Binder mutations against a DUF559 domain-containing protein

Target sequence: MTTFKEDQRRNSQPVARSRVPPKFKKPVSKGEQMLCSQLDIMKIGYEQEFRFNPDRRWKADFRIEGYQILVEVEGGAFCNGRHTRGQGYTDDCEKYSTAAAMGWTVIRGTTNQVKEGLVLKWIELAMERAKVA

Starting binder sequence: VPEADRKNGLGLTPKERKAEKRRMKRKQMRKGKAAYREYKANLEELIREIKESGRPPSPEEQEELDALIVFLENATELMAILAED

Structure prediction before any mutation:
């Protein structure tokens, strides 16, 4: 089974050792901001607003560089959030089930779970799982 | 199942979850301080190099300055949030 790391190697770009974090972008939400900081601190590379399906316009909040790992930070506690509405819920089911069927590991967490370090721990576990595979 | 034995998504009871939250908070603070020191030193060095050159920063140098400043601001904010608990 070809992994995303192998695809990165075939499309490799010059990677200069830099005095800055490997990747950054201004996040749009508090939970996303915290996760960006955590990933930067841990020197885990990521892309924001990653399009995982070339046939659809779906974007994941994060994709972990070198891994088939997507991360979504949910707004969490707001009752009128996308997750609590029928149309948004159905769209999310299709989006995340499609990603899983394509072989992506999908990690979803609330802002509080990001703050607690739980989302970061899930990312680390998924990365370790991929290394032993 | 007694509530004290109920586990979360990592197989943790409420007591274990509280301990893990403290552990993760300490890890984030330790790593954050170390990364802050590293990238602050990188920023100071880059500023020194630009100053010694006598020229405005190149587009690449400006991009590096911006990245370092954003990182330091975000790391400071995260550590402040963690310290509130």
């Amino acid at each position: 089974m070809t992994t995303f790391k192998e695809d990165q190697r075939r499309n490799s770009q010059p990677v200069a050792r830099s005095r800055v974090p490997p990747k950054f972008k201004k996040p749009v939400s508090k939970g996303e901001q915290m996760l960006c900081s955590q990933l930067d601190i841990m020197k885990i590379g990521y892309e924001q607003e990653f399009r995982f399906n070339p046939d659809r316009r779906w974007k994941a909040d994060f994709r972990i560089e070198g891994y088939q790992i997507l991360v979504e930070v949910e707004g969490g506690a707001f009752c009128n959030g996308r997750h609590t509405r029928g149309q948004g819920y159905t769209d999310d089911c299709e989006k995340y089930s499609t990603a899983a069927a394509m072989g992506w590991t999908v990690i979803r967490g609330t802002t509080n779970q990001v703050k607690e370090g739980l989302v970061l721990k899930w990312i680390e576990l998924a990365m370790e799982r991929a290394k032993v595979a | 199942v007694p509530e004290a034995d109920r586990k979360n998504g990592l197989g943790l009871t409420p007591k274990e979850r509280k301990a893990e939250k403290r552990r993760m908070k300490r890890k984030q603070m330790r790593k954050g301080k170390a990364a802050y020191r590293e990238y602050k030193a990188n920023l100071e060095e880059l500023i020194r190099e630009i100053k010694e050159s006598g020229r405005p920063p190149s587009p690449e140098e400006q991009e590096e300055l911006d990245a370092l400043i954003v990182f330091l601001e975000n790391a400071t904010e995260l550590m402040a949030i963690l310290a509130e608990d």

The site on the DUF559 domain-containing protein included a loop around Arg19 to Pro21 and helical surfaces spanning Lys30 to Met42 and Lys115 to Glu124. The 85-residue minibinder met it mainly through two helices. All structures and binding effects were computed from predicted complexes, not measured.

Each mutant was compared with the parent sequence, meaning the best design up to that point. Mutated residues are always the binder's, and the partners they touched are the target's.

1. Valine was put in place of Lys21, which lay against target Glu116, and glutamine in place of Val70, which grazed Phe24 and Lys26. The predicted outcome was a large improvement, and this became the parent sequence. Val21 touched both Glu116 and Leu118, while Gln70 settled against Phe24. A compact nonpolar side chain plausibly suited Leu118, though neither mutation was tested alone.

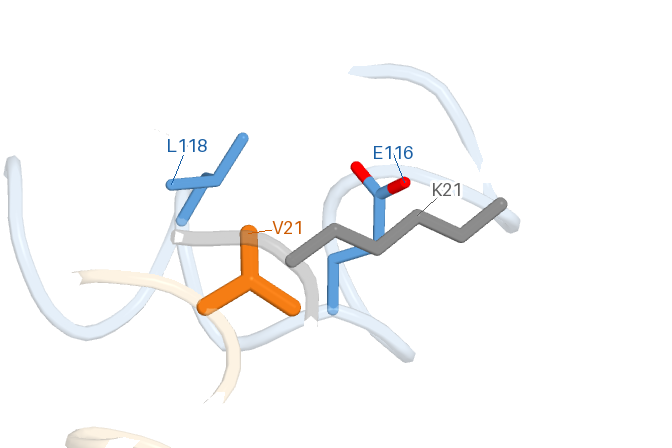
Valine (orange) in place of Lys21 (gray), with target Glu116 and Leu118 (blue). These views use one predicted model apiece and draw its polar contacts as dashes; the discussion ignores those that don't recur across predictions.

2. This mutant had glutamate in place of Asn42, which hydrogen-bonded to the target's Arg19 backbone, and valine in place of Gln70, which touched Phe24. Per the model, recognition probably stayed about the same, and the parent was kept. Glu42 formed a salt bridge with Arg19, perhaps an even trade, and Val70 still met Phe24. This hinted that Val21 had supplied the earlier gain.

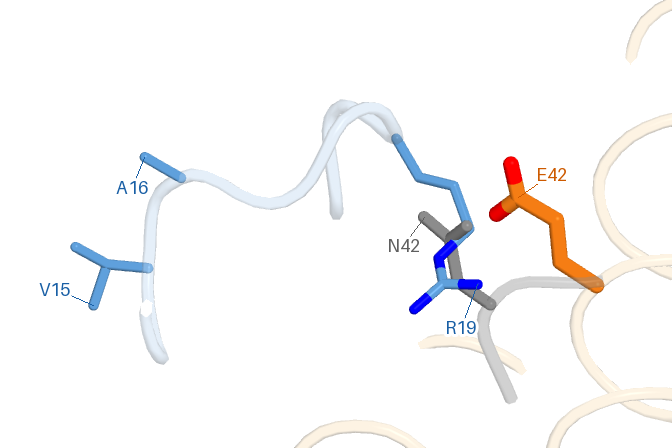
Glutamate in place of Asn42, with target Val15, Ala16 and Arg19.

3. Lysine went in place of Arg17, which skimmed target Gln113 and Leu118, and serine in place of Glu20, which formed a salt bridge with Lys121. Binding-wise, the mutant was predicted to be severely impaired. Lys17 remained peripheral and Ser20 hardly reached Lys121, making the lost charge pair the likelier cause.

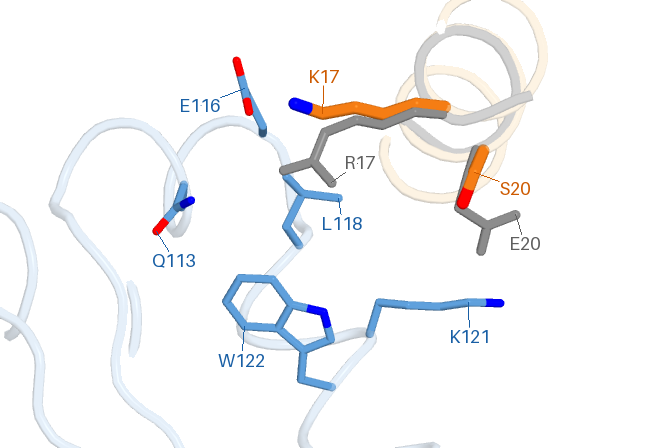
Lysine and serine in place of Arg17 and Glu20, with target Glu116, Leu118 and Lys121.

4. Glutamine stood in place of Glu49, a salt-bridge partner of target Arg17, and lysine in place of Glu64, which rested on Val20. Predicted binding went down sharply. The binder could not be placed reliably, so its new contacts were unknown. Making it more positive beside an arginine-bearing loop may have been unfavorable.

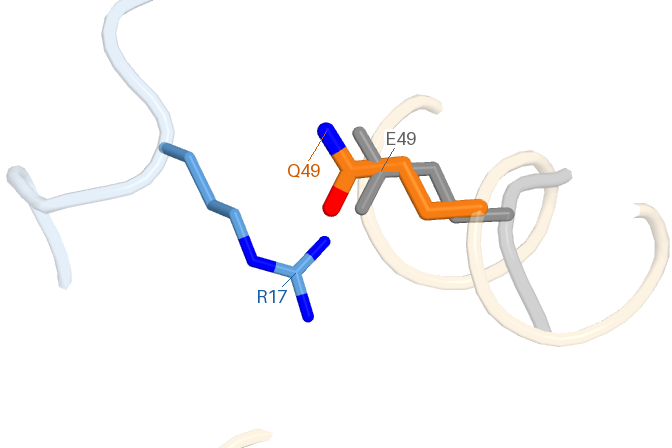
Glutamine in place of Glu49, overlaid on the parent's pose, with target Arg17.

5. The mutations were aspartate in place of Glu45, which had no consistent partner, and isoleucine in place of Leu78, which sat against target Met34, Ser37 and Gln38. For this binder, the pair hindered modelled binding. Ile78 missed Gln38, and binder Asn74 lost its hydrogen bond to Gln33. Branching nearer the backbone probably fitted this helix less well.

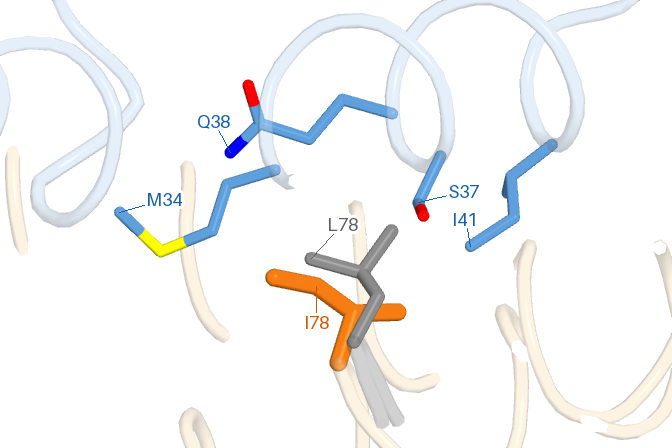
Isoleucine in place of Leu78, with target Met34, Ser37, Gln38 and Ile41.

6. Glutamate was put in place of Arg17, on the fringe of target Gln113 and Leu118, and serine in place of Leu78, which covered Met34, Ser37 and Gln38. The computed outcome was a steep decline. No dependable pose emerged. Small, polar serine may have left that patch uncovered, though the charge reversal could also have mattered.

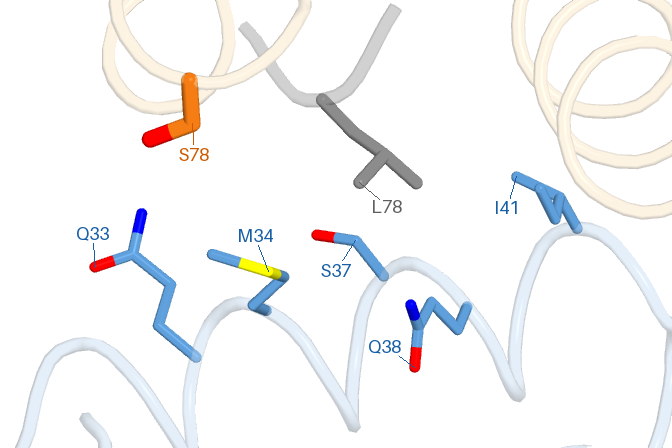
Serine in place of Leu78, overlaid on the parent's pose, with target Met34, Ser37 and Gln38.

7. This mutant carried serine in place of Asn74, which hydrogen-bonded to target Gln33, and tyrosine in place of Glu77, which only brushed it. The model suggested that recognition was left intact, and the parent stayed. Ser74 hydrogen-bonded to Ser37 and Tyr77 leaned on Gln33, apparently making up for the lost bond.

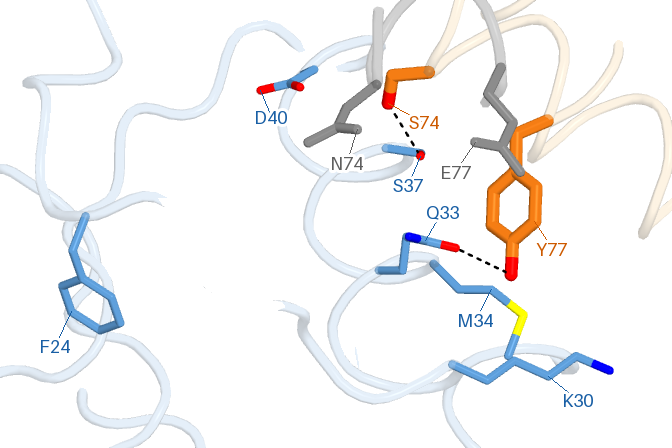
Serine and tyrosine in place of Asn74 and Glu77, with target Gln33 and Ser37.

8. Arginine went in place of both Tyr39, which lay on target Arg19 and Pro21, and Ala41, which had no regular contact. In predicted binding, the mutant was greatly impaired. Neither arginine found a lasting partner, and the binder shifted. Exchanging an aromatic ring for a positive charge near Arg19 probably loosened the hold on the loop.

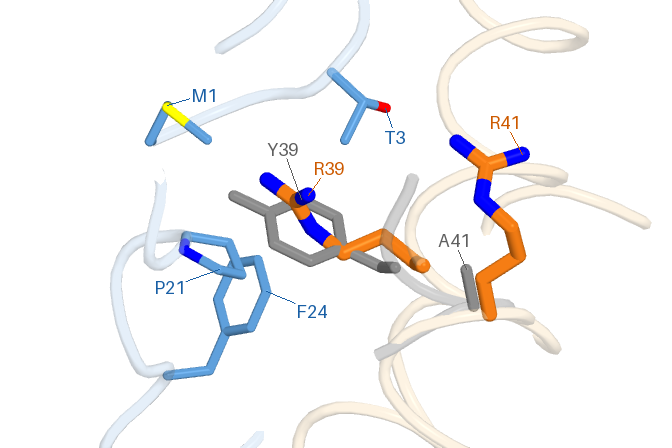
Arginines in place of Tyr39 and Ala41, the parent overlaid on the new pose, with target Pro21 and Phe24.

9. Methionine stood in place of Ala34, which lacked a stable contact, and phenylalanine in place of Leu68, which touched target Val20 and Pro21. Computed binding fell a long way. The pose was too uncertain to show why, and neither mutation could be singled out.

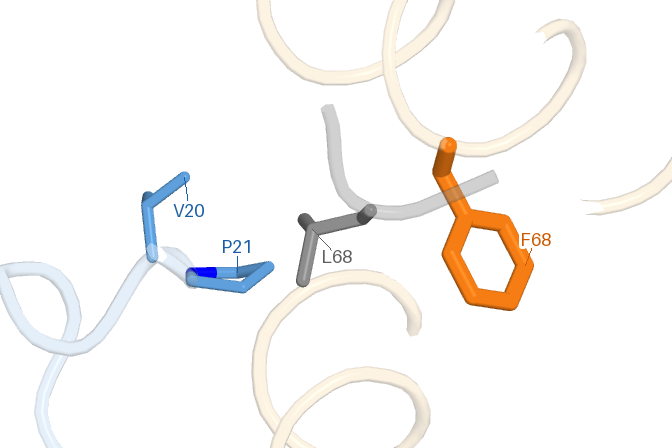
Phenylalanine in place of Leu68, overlaid on the parent's pose, with target Val20 and Pro21.

10. The mutations were aspartate in place of Lys31, which lay along target Met42, and glutamate in place of Leu46, which grazed Arg17. Together they strongly hindered predicted binding, leaving no trustworthy pose. Aspartate may have been too short and polar to cover Met42, or losing leucine may have unsettled the binder's own helices.

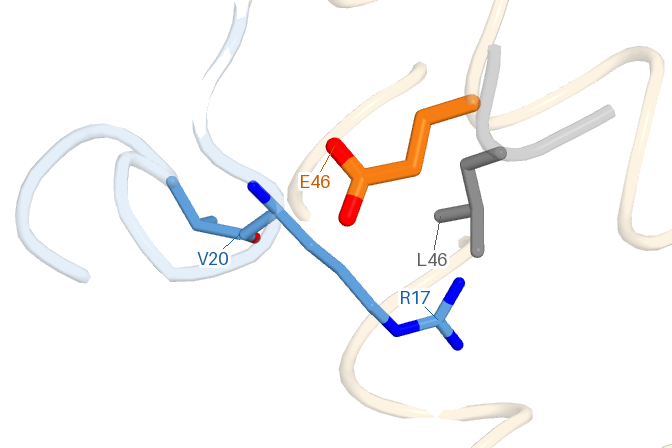
Glutamate in place of Leu46, overlaid on the parent's pose, with target Arg17 and Val20.

11. Arginine was put in place of both Ala41, which had no fixed partner, and Asn74, which hydrogen-bonded to target Gln33. The modelled outcome was a large decline. The binder adopted a different pose, with Arg74 paired to Glu124 and Arg41 unengaged. The long, charged side chain at position 74 possibly did not fit the original arrangement.

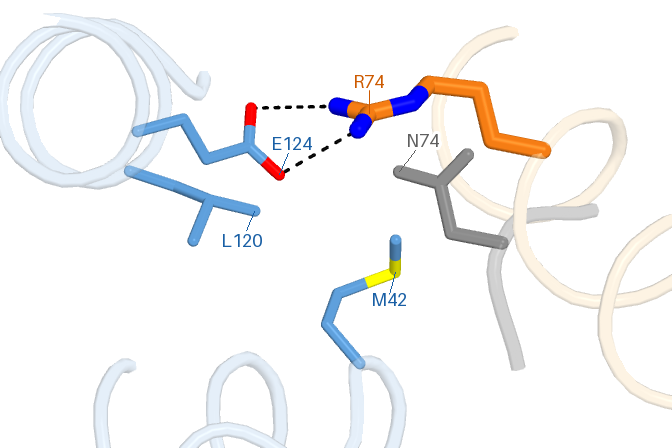
Arginine in place of Asn74, the parent overlaid on the new pose, with target Met42, Leu120 and Glu124.

12. This mutant had aspartate in place of Asn8, which skimmed target Lys121 and Leu125, and arginine in place of the unengaged Ala41. Per the model, recognition was probably enhanced, and this became the parent sequence. Neither new residue touched the target consistently, although binder Tyr39 gained contact with Val20. The contacts left the improvement largely unexplained.

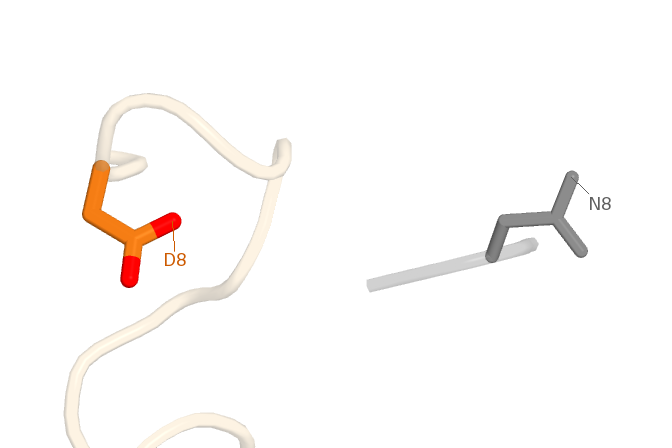
Aspartate in place of Asn8, the earlier binder overlaid on the new pose, with no target residue near enough to draw.

13. Isoleucine went in place of Gln28, which hydrogen-bonded to target Gln38 and also touched Leu120. Binding-wise, the mutant was predicted to be improved, and it became the parent sequence. Ile28 kept both neighbors without the hydrogen bond, suggesting that nonpolar packing was worth more here than a polar bond competing with water.

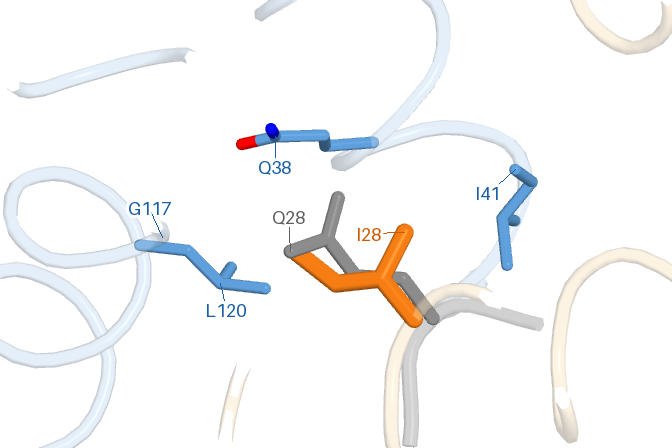
Isoleucine in place of Gln28, with target Gln38, Ile41, Gly117 and Leu120.

14. Glutamine returned in place of Ile28, which touched target Gln38 and Leu120, alongside phenylalanine in place of Leu78, which met Met34, Ser37 and Gln38. Expected binding dropped steeply. Both positions kept their partners and Phe78 added Ile41, but binder Leu10 lost Leu125. The reversion probably cost something, and the bulky ring may have strained the fit.

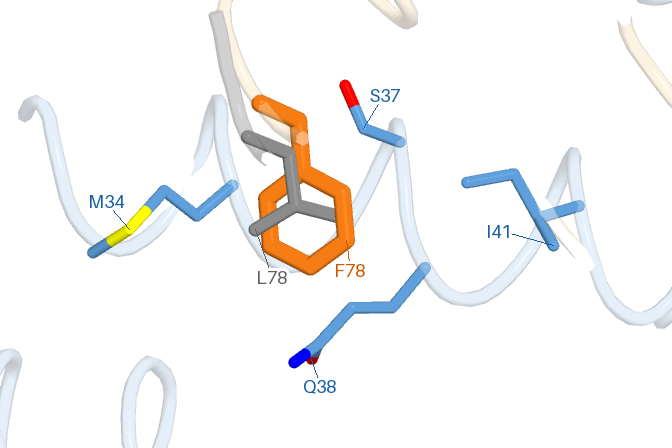
Phenylalanine in place of Leu78, with target Met34, Ser37, Gln38 and Ile41.

15. The mutations were glutamine in place of Glu49, by now only brushing target Arg19, and tyrosine in place of Leu68, which rested on Val20. The pair was roughly binding-neutral in the model and was not kept. Gln49 had no regular partner, and Tyr68 met Pro21. Thus neither Gln49 nor a ring at position 68 seemed inherently harmful, despite mutants 4 and 9.

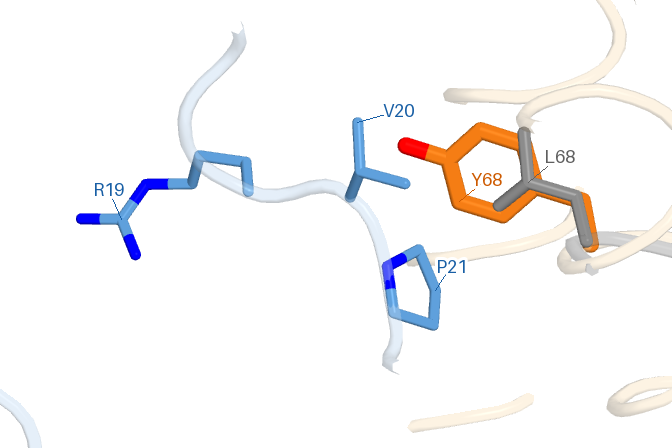
Tyrosine in place of Leu68, with target Arg19, Val20 and Pro21.

16. Glutamine was put in place of Lys31, which touched target Met42, and leucine in place of Phe71, which spanned Pro21, Asp40 and Ile41. The predicted outcome was little change, so the parent stayed. Leu71 retained only Asp40, and binder Tyr39 lost its loop contacts. Gln31 kept Met42 and, like binder Ala35, reached Ile41, which may have compensated.

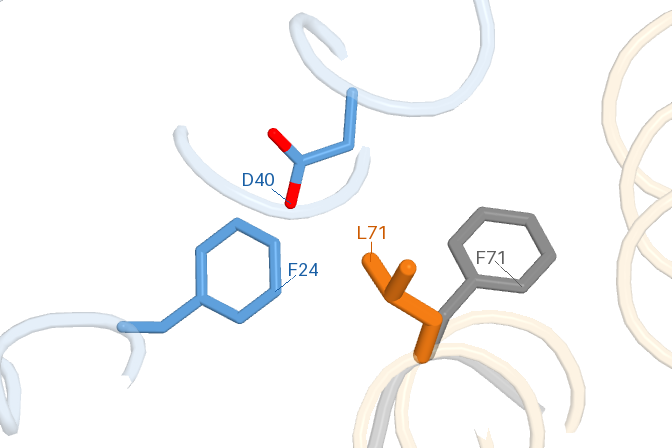
Leucine in place of Phe71, the parent overlaid on the new pose, with target Phe24 and Asp40.

17. This mutant carried arginine in place of Glu63, which had no consistent contact, and tyrosine in place of Ile81, which lay against target Lys115. Per the model, recognition was probably impaired. Tyr81 added Met34 and Arg63 stayed unengaged, but binder Asp66 lost its salt bridge to Lys23 and binder Gln70 its hydrogen bond to Phe24. Those losses plausibly outweighed the extra packing.

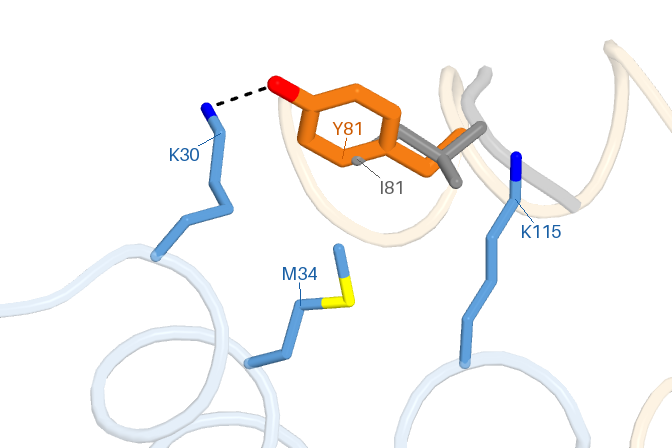
Tyrosine in place of Ile81, with target Lys30, Met34 and Lys115.

18. Tryptophan went in place of Tyr39, which covered target Arg19, Val20 and Pro21, and arginine in place of Ala67, which grazed the same loop. Predicted binding was essentially unchanged, and the parent was retained. Both new residues only skimmed the loop, a loss perhaps offset by binder Ala35 reaching Ile41.

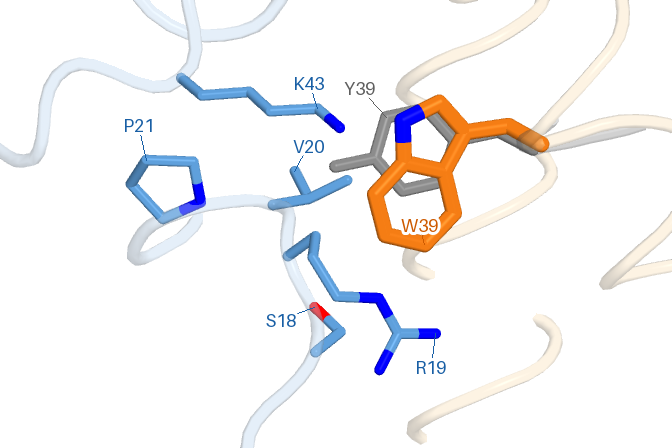
Tryptophan in place of Tyr39, with target Ser18, Arg19, Val20 and Pro21.

The best design carried Asp8, Val21, Ile28, Arg41 and Gln70, and was predicted to bind far better than the start, with a confidently modelled interface.

Its sequence: VPEADRKDGLGLTPKERKAEVRRMKRKIMRKGKAAYREYKRNLEELIREIKESGRPPSPEEQEELDALIQFLENATELMAILAED

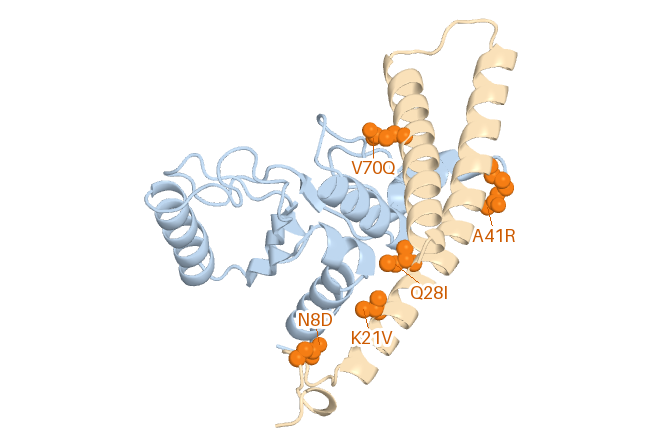
The final complex, with the target pale blue, the binder pale orange and side chains differing from the start as orange spheres.

For this target, the predictions favored aliphatic binder side chains against the helices: valine at 21 by target Leu118, isoleucine at 28 by Gln38 and Leu120, and leucine at 78 on Met34, Ser37 and Gln38. They also favored glutamate at binder position 20, paired with target Lys121. Only Ile28 was tested alone, so the other preferences were inferred from double mutants.

The target's loop allowed more variety, tolerating tyrosine or tryptophan at binder position 39, leucine or tyrosine at 68, and phenylalanine or leucine at 71. Small polar residues suited position 74. With the same caution about pairs, the predictions argued against arginine at 39 or 74, lysine at 64, aspartate at 31, serine at 20, and smaller, bulkier or differently branched replacements for Leu78.